The target is a DUF6392 family protein from an unclassified Pseudomonas.

Target sequence: MNITQVQGLLSSLGKQSDAIHVEGVHTQGPLLEMFEGDDVLSITPAPGIAMSFRSVGKVFDTLVFRLLKTYPEQVVYTGALPKPFKVAMSKAEVHELLGQPLEATGPIKMPDPLGQTGGWEAFALGHEKYPGVKVVVQYNASLDVFGLVFSLMDKHS

Starting binder: SVEEIIELIEKIIKATEKDEDPEKAMSKLQSALKDLDNPLLADGIFDLMLILKEIRELIKDEPDPEKRAEQNKKDIETLKELIEVVKENN

Every structure and outcome here comes from computed predictions, not from measured binding.

## L41K

We begin with L41K, on the binder's third helix, where leucine rests against the target's M110. With the lysine in place, the binder is predicted to underperform the starting design, our reference. K41 only grazes the target's T105, the binder shifts, and its hydrogen bonds to the target's E36–D38 backbone disappear. A charge probably suits this greasy spot poorly.

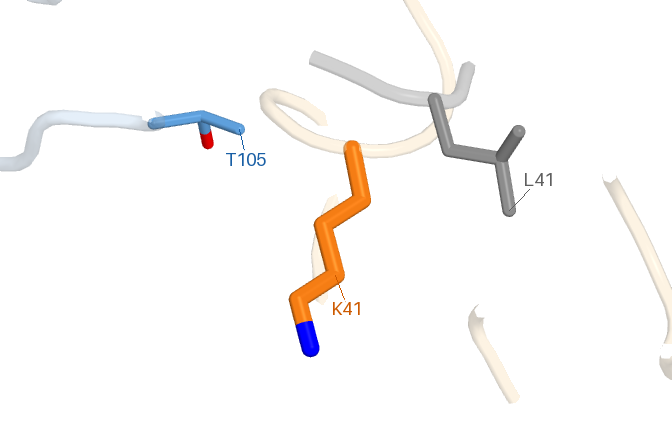
L41K near the target's T105, with the old binder overlaid on the new pose, the old side chain gray, the new one orange and target residues blue. The close-ups each come from a single predicted structure, whose polar contacts are dashed; only those that persist from model to model count as bonds in the text.

## E23K

Next is E23K, on the second helix, where glutamate contacts the target's F35 and hydrogen-bonds to the backbone of E36. Scoring this mutant suggests essentially unchanged binding. Lysine lies against E36 without that bond, and the pose moves, so gains and losses may cancel.

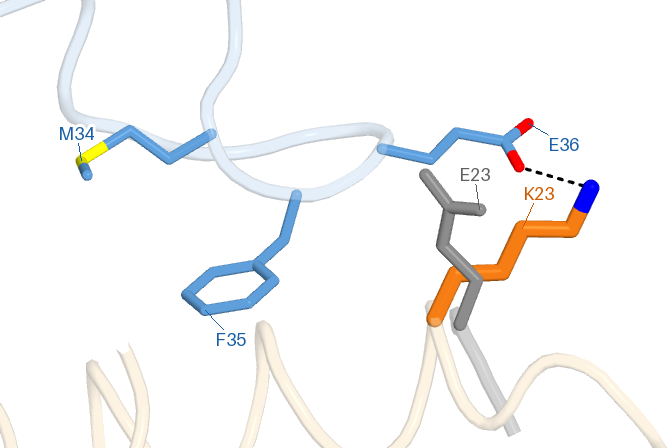
E23K beside the target's M34, F35 and E36.

## T78V

T78V alters a fourth-helix threonine that just brushes the target's P111 and D112. Swap in valine and the binder is expected to bind much like the reference. The contact stays marginal, so the hydroxyl seems to matter little here.

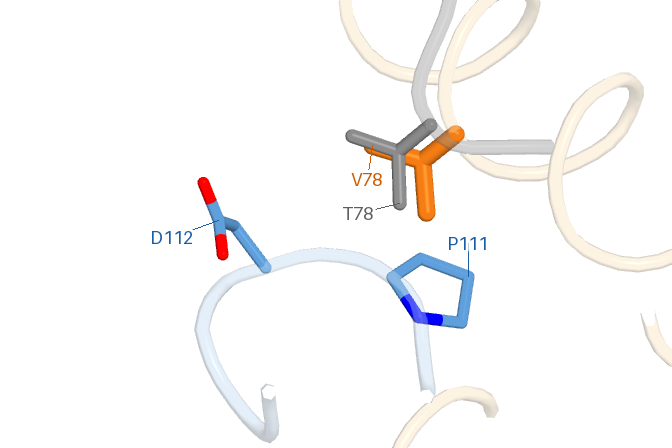
T78V near the target's P111 and D112.

## V85Y

Further along that helix, V85Y replaces a valine that sits against the target's P111. In this mutant, predicted binding is about as strong as in the reference. Tyrosine spreads across K109, M110 and P111, but the binder shifts and its S27 and S31 lose hydrogen bonds, perhaps offsetting the added surface.

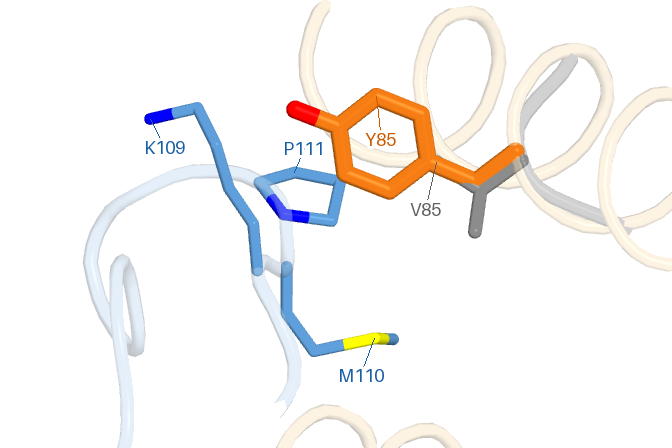
V85Y with the target's K109, M110 and P111, the old binder overlaid on the new pose.

## L48K

L48K changes a third-helix leucine nestled against the target's P111 and L114. If lysine is introduced, the predicted verdict is severe impairment. No reliable bound arrangement emerges, so we cannot read new contacts. Burying a charge against these nonpolar residues is the likely problem.

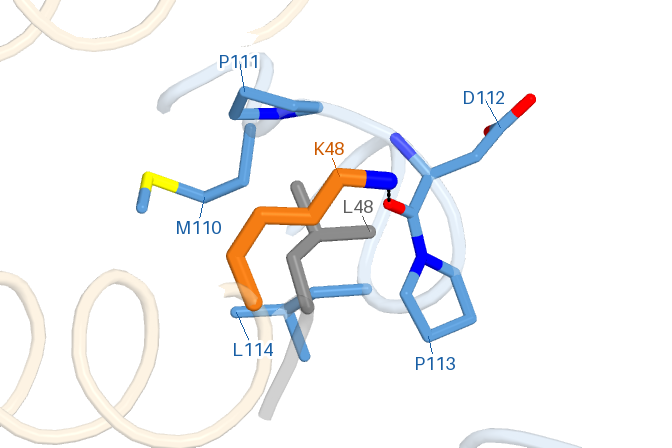
L48K and the target's loop from M110 to L114.

## L41N

L41N returns to the leucine that meets the target's M110. With asparagine there, the binder falls short of the reference in the prediction. N41 hardly reaches the target's I108, and the binder's N38 loses its hydrogen bond to W120. As with lysine, a polar group seems a poor substitute for hydrophobic contact.

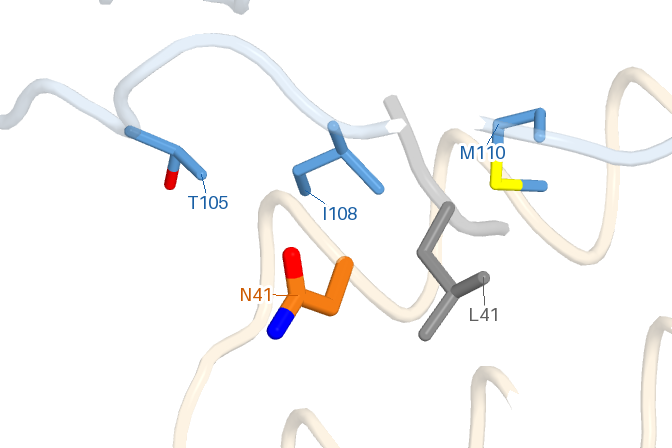
N41 replacing leucine near the target's T105, I108 and M110.

## D43P

D43P removes a third-helix aspartate that forms a salt bridge with the target's R66. The calculation suggests binding stays about the same. Proline only skims the target's Q138, so that bridge appears dispensable, and the helix probably tolerates proline because this is near its beginning.

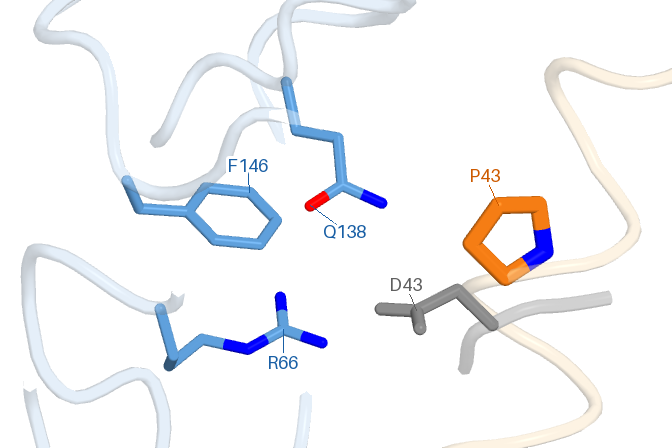
D43P with the target's R66, Q138 and F146.

## E23Y

E23Y revisits the glutamate that touches the target's F35 and bonds to the E36 backbone. Put in tyrosine and predicted binding ends up level with the reference. The ring lies against both residues, perhaps making up for the lost hydrogen bond.

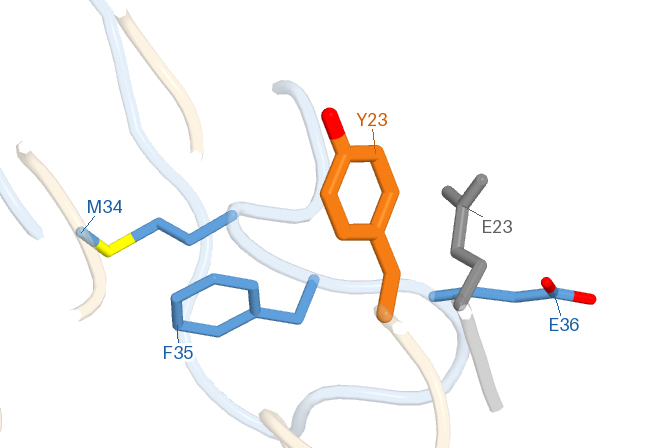
E23Y alongside the target's M34, F35 and E36.

## E23D

E23D shortens that same glutamate, the partner of the target's F35 and E36, by one carbon. In this mutant, computed binding is stronger, and it becomes the reference. Aspartate contacts both residues and, unlike lysine or tyrosine, keeps the backbone hydrogen bond, possibly with a better fit. The binder's N38 also bonds to the target's T105, but it does that with lysine and tyrosine too, so this alone cannot explain the gain.

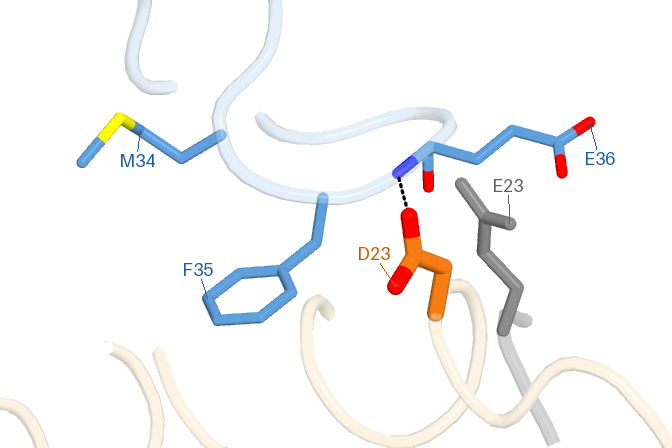
E23D next to the target's M34, F35 and E36.

## S31T

S31T changes a second-helix serine that now has no lasting contact with the target. If threonine goes in, the prediction is no real change. It finds no steady partner either, which probably explains the indifference.

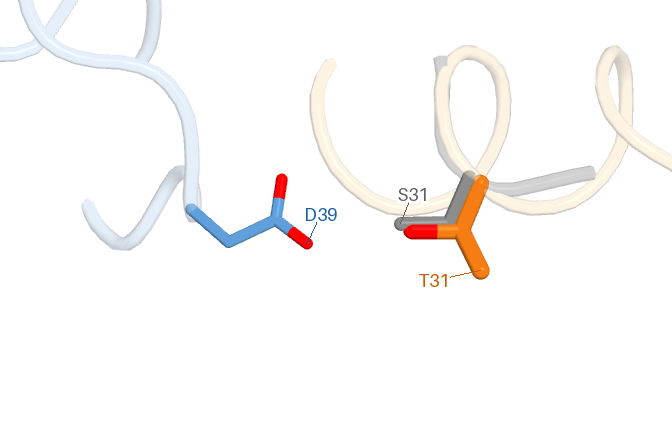
S31T near the target's D39.

## D47Y

D47Y replaces another third-helix aspartate paired with the target's R66. With tyrosine in place, the modelled binder does worse than the reference. Y47 hydrogen-bonds to the target's Q74 and leans on L114 and F146. That apparently fails to repay the lost salt bridge and the binder's lost contacts with T105 and E103.

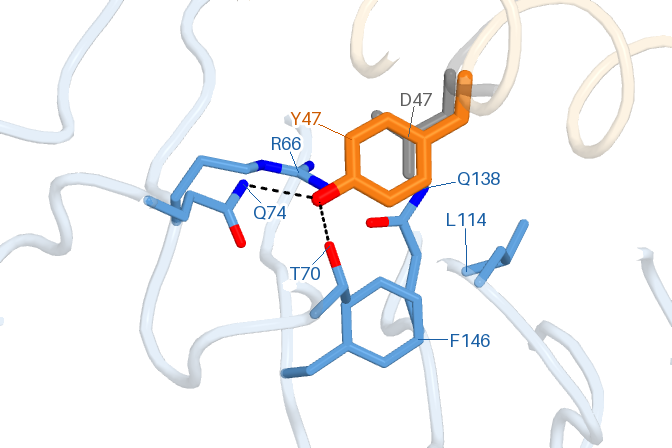
D47Y among the target's R66, T70, Q74, L114, Q138 and F146.

## M49K

M49K alters a third-helix methionine at the fringe of the target's F35. Scoring points to much poorer predicted binding. Lysine itself contacts F35, but the binder's F46 and L50 both lose hold of that ring. The charge plausibly disrupts the hydrophobic cluster around it.

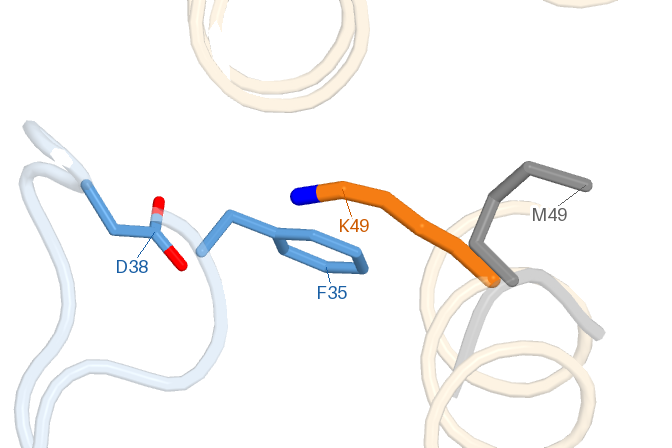
M49K with the target's F35 and D38.

## D47L, L48F and E81D

This mutant combines D47L, L48F and E81D. In the reference, D47 pairs with the target's R66, L48 contacts P111 and L114, and E81, on the fourth helix, touches P111. Make these swaps and we get a far weaker binder in the prediction. L47 trades the salt bridge for the target's L114 and F146, F48 keeps P111 but loses L114, and D81 stays on P111. Lost charge pairing and an oversized ring may both hurt, but we cannot separate them.

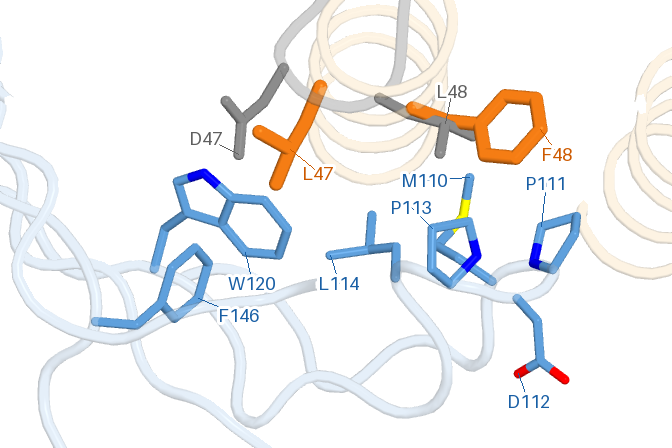
L48F and D47L with the target's M110–L114 loop, W120 and F146.

## L41A

L41A trims a leucine that now lightly touches the target's T105, I108 and M110. In this mutant, predicted binding is weaker than in the reference. Alanine retains only a faint contact with T105. Since lysine and asparagine also fare worse, the position seems to need nonpolar bulk.

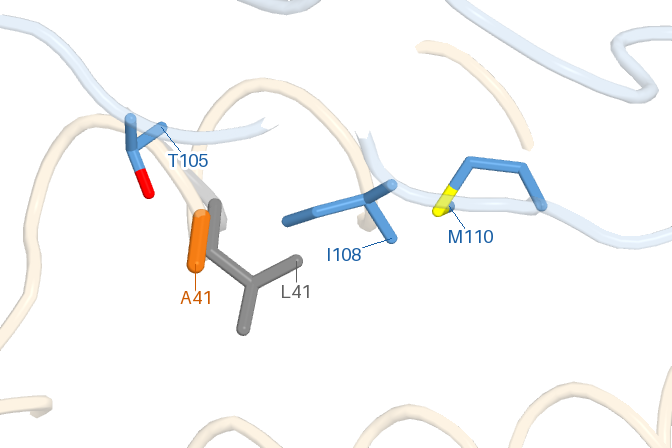
L41A near the target's T105, I108 and M110.

## S27N

S27N enlarges a second-helix serine lying against the target's D38. If asparagine is introduced, the computed verdict is impairment. N27 hydrogen-bonds to the target's G37 backbone, but the binder loses contacts with T105 and E103. The larger side chain may nudge it out of position.

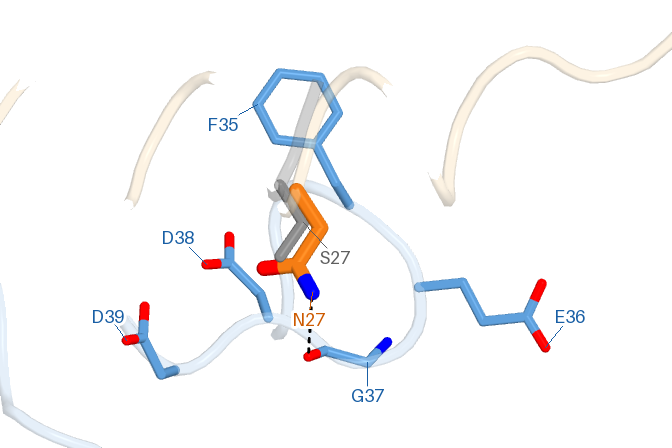
S27N beside the target's stretch from F35 to D39.

## S27D, L48I and E81A

Now S27D, L48I and E81A come together, at positions touching the target's D38, its P111 and L114, and its P111, respectively. With these in place, the binder is predicted to fall far below the reference. I48 and A81 keep their partners, and I48 adds M110. But D27 barely reaches the target's D38, and the binder's D23 loses F35 and its bond to E36. Repulsion from this acidic loop is plausible, though no mutation is isolated.

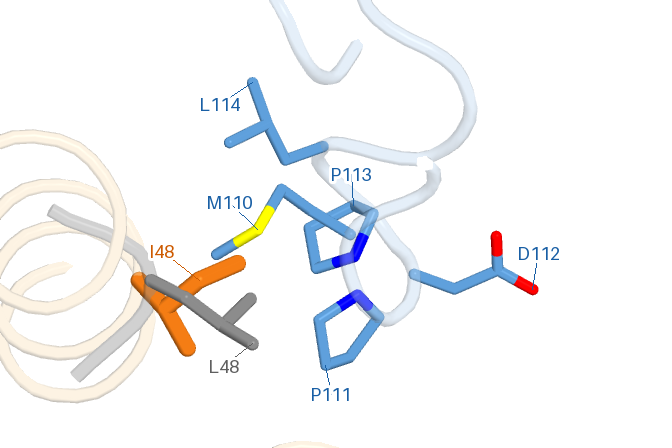
L48I against the target's loop from M110 to L114.

## M49L

M49L returns to the methionine that grazes the target's F35. Scoring leucine there suggests better binding, and this mutant becomes the reference. Leucine touches F35 just as lightly, and the binder's L82 loses the target's P111, so contacts do not explain the gain. Unlike lysine, leucine keeps the spot nonpolar, and it may steady the helix.

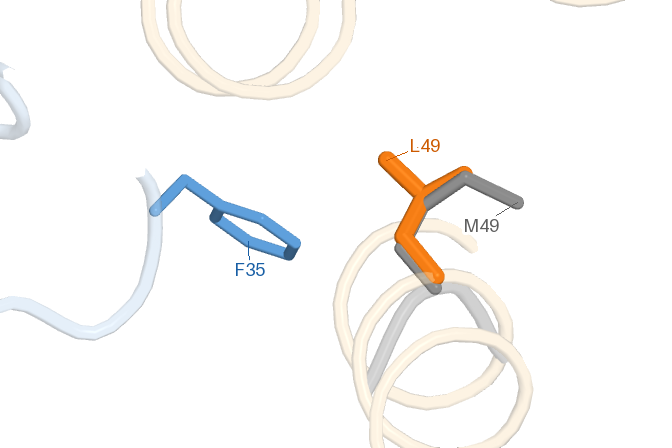
M49L near the target's F35.

## S27A, Q30H and N89H

Here we have S27A, Q30H and N89H. On the second helix, S27 now skims the target's F35–D38 and Q30 skims D38–V40, while on the fourth, N89 brushes I108. Swap all three and the binder ends up stronger in the prediction, so they are carried forward. A27 settles against the target's F35 and D38. H30 contacts F35, D38 and V40 and hydrogen-bonds to D38, and H89 rests on I108. Closer packing probably helps, but no single mutation can take the credit.

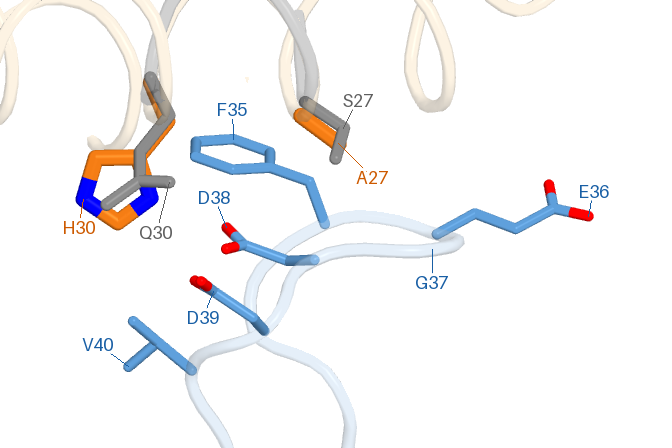
S27A and Q30H along the target's stretch from F35 to V40.

## What this target wants

That last mutant is the best overall. It carries E23D, S27A, Q30H, M49L and N89H, and is predicted to bind far better than the start, with a confidently modelled interface.

Final binder: SVEEIIELIEKIIKATEKDEDPDKAMAKLHSALKDLDNPLLADGIFDLLLILKEIRELIKDEPDPEKRAEQNKKDIETLKELIEVVKEHN

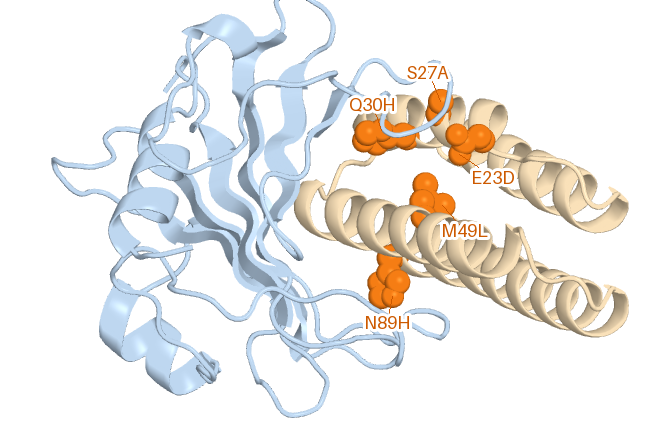
The final complex, with the target pale blue, the binder pale orange and side chains that differ from the start as orange spheres.

The predictions favor a binder that covers the target's nonpolar patches. The binder's M26, F46 and L50 gather around the target's F35, with leucine preferred nearby at 49. L48 fits against the target's P111 and L114, L40 lies on W120 and V136, and position 41 does best as leucine among the residues tried.

At the target's acidic E36–D39 loop, they favor aspartate at binder position 23 to bond with the backbone, and a small residue at 27 with histidine at 30, tested only together with H89. The target's R66 ends up paired with the binder's E54, though keeping D47 still looks prudent. Positions 31, 43, 78 and 85 tolerate the changes tried.

The predictions disfavor lysine at 41, 48 or 49, a small or polar residue at 41, asparagine at 27 and tyrosine at 47. A new hydrogen bond seems worth little if it costs the packing around it.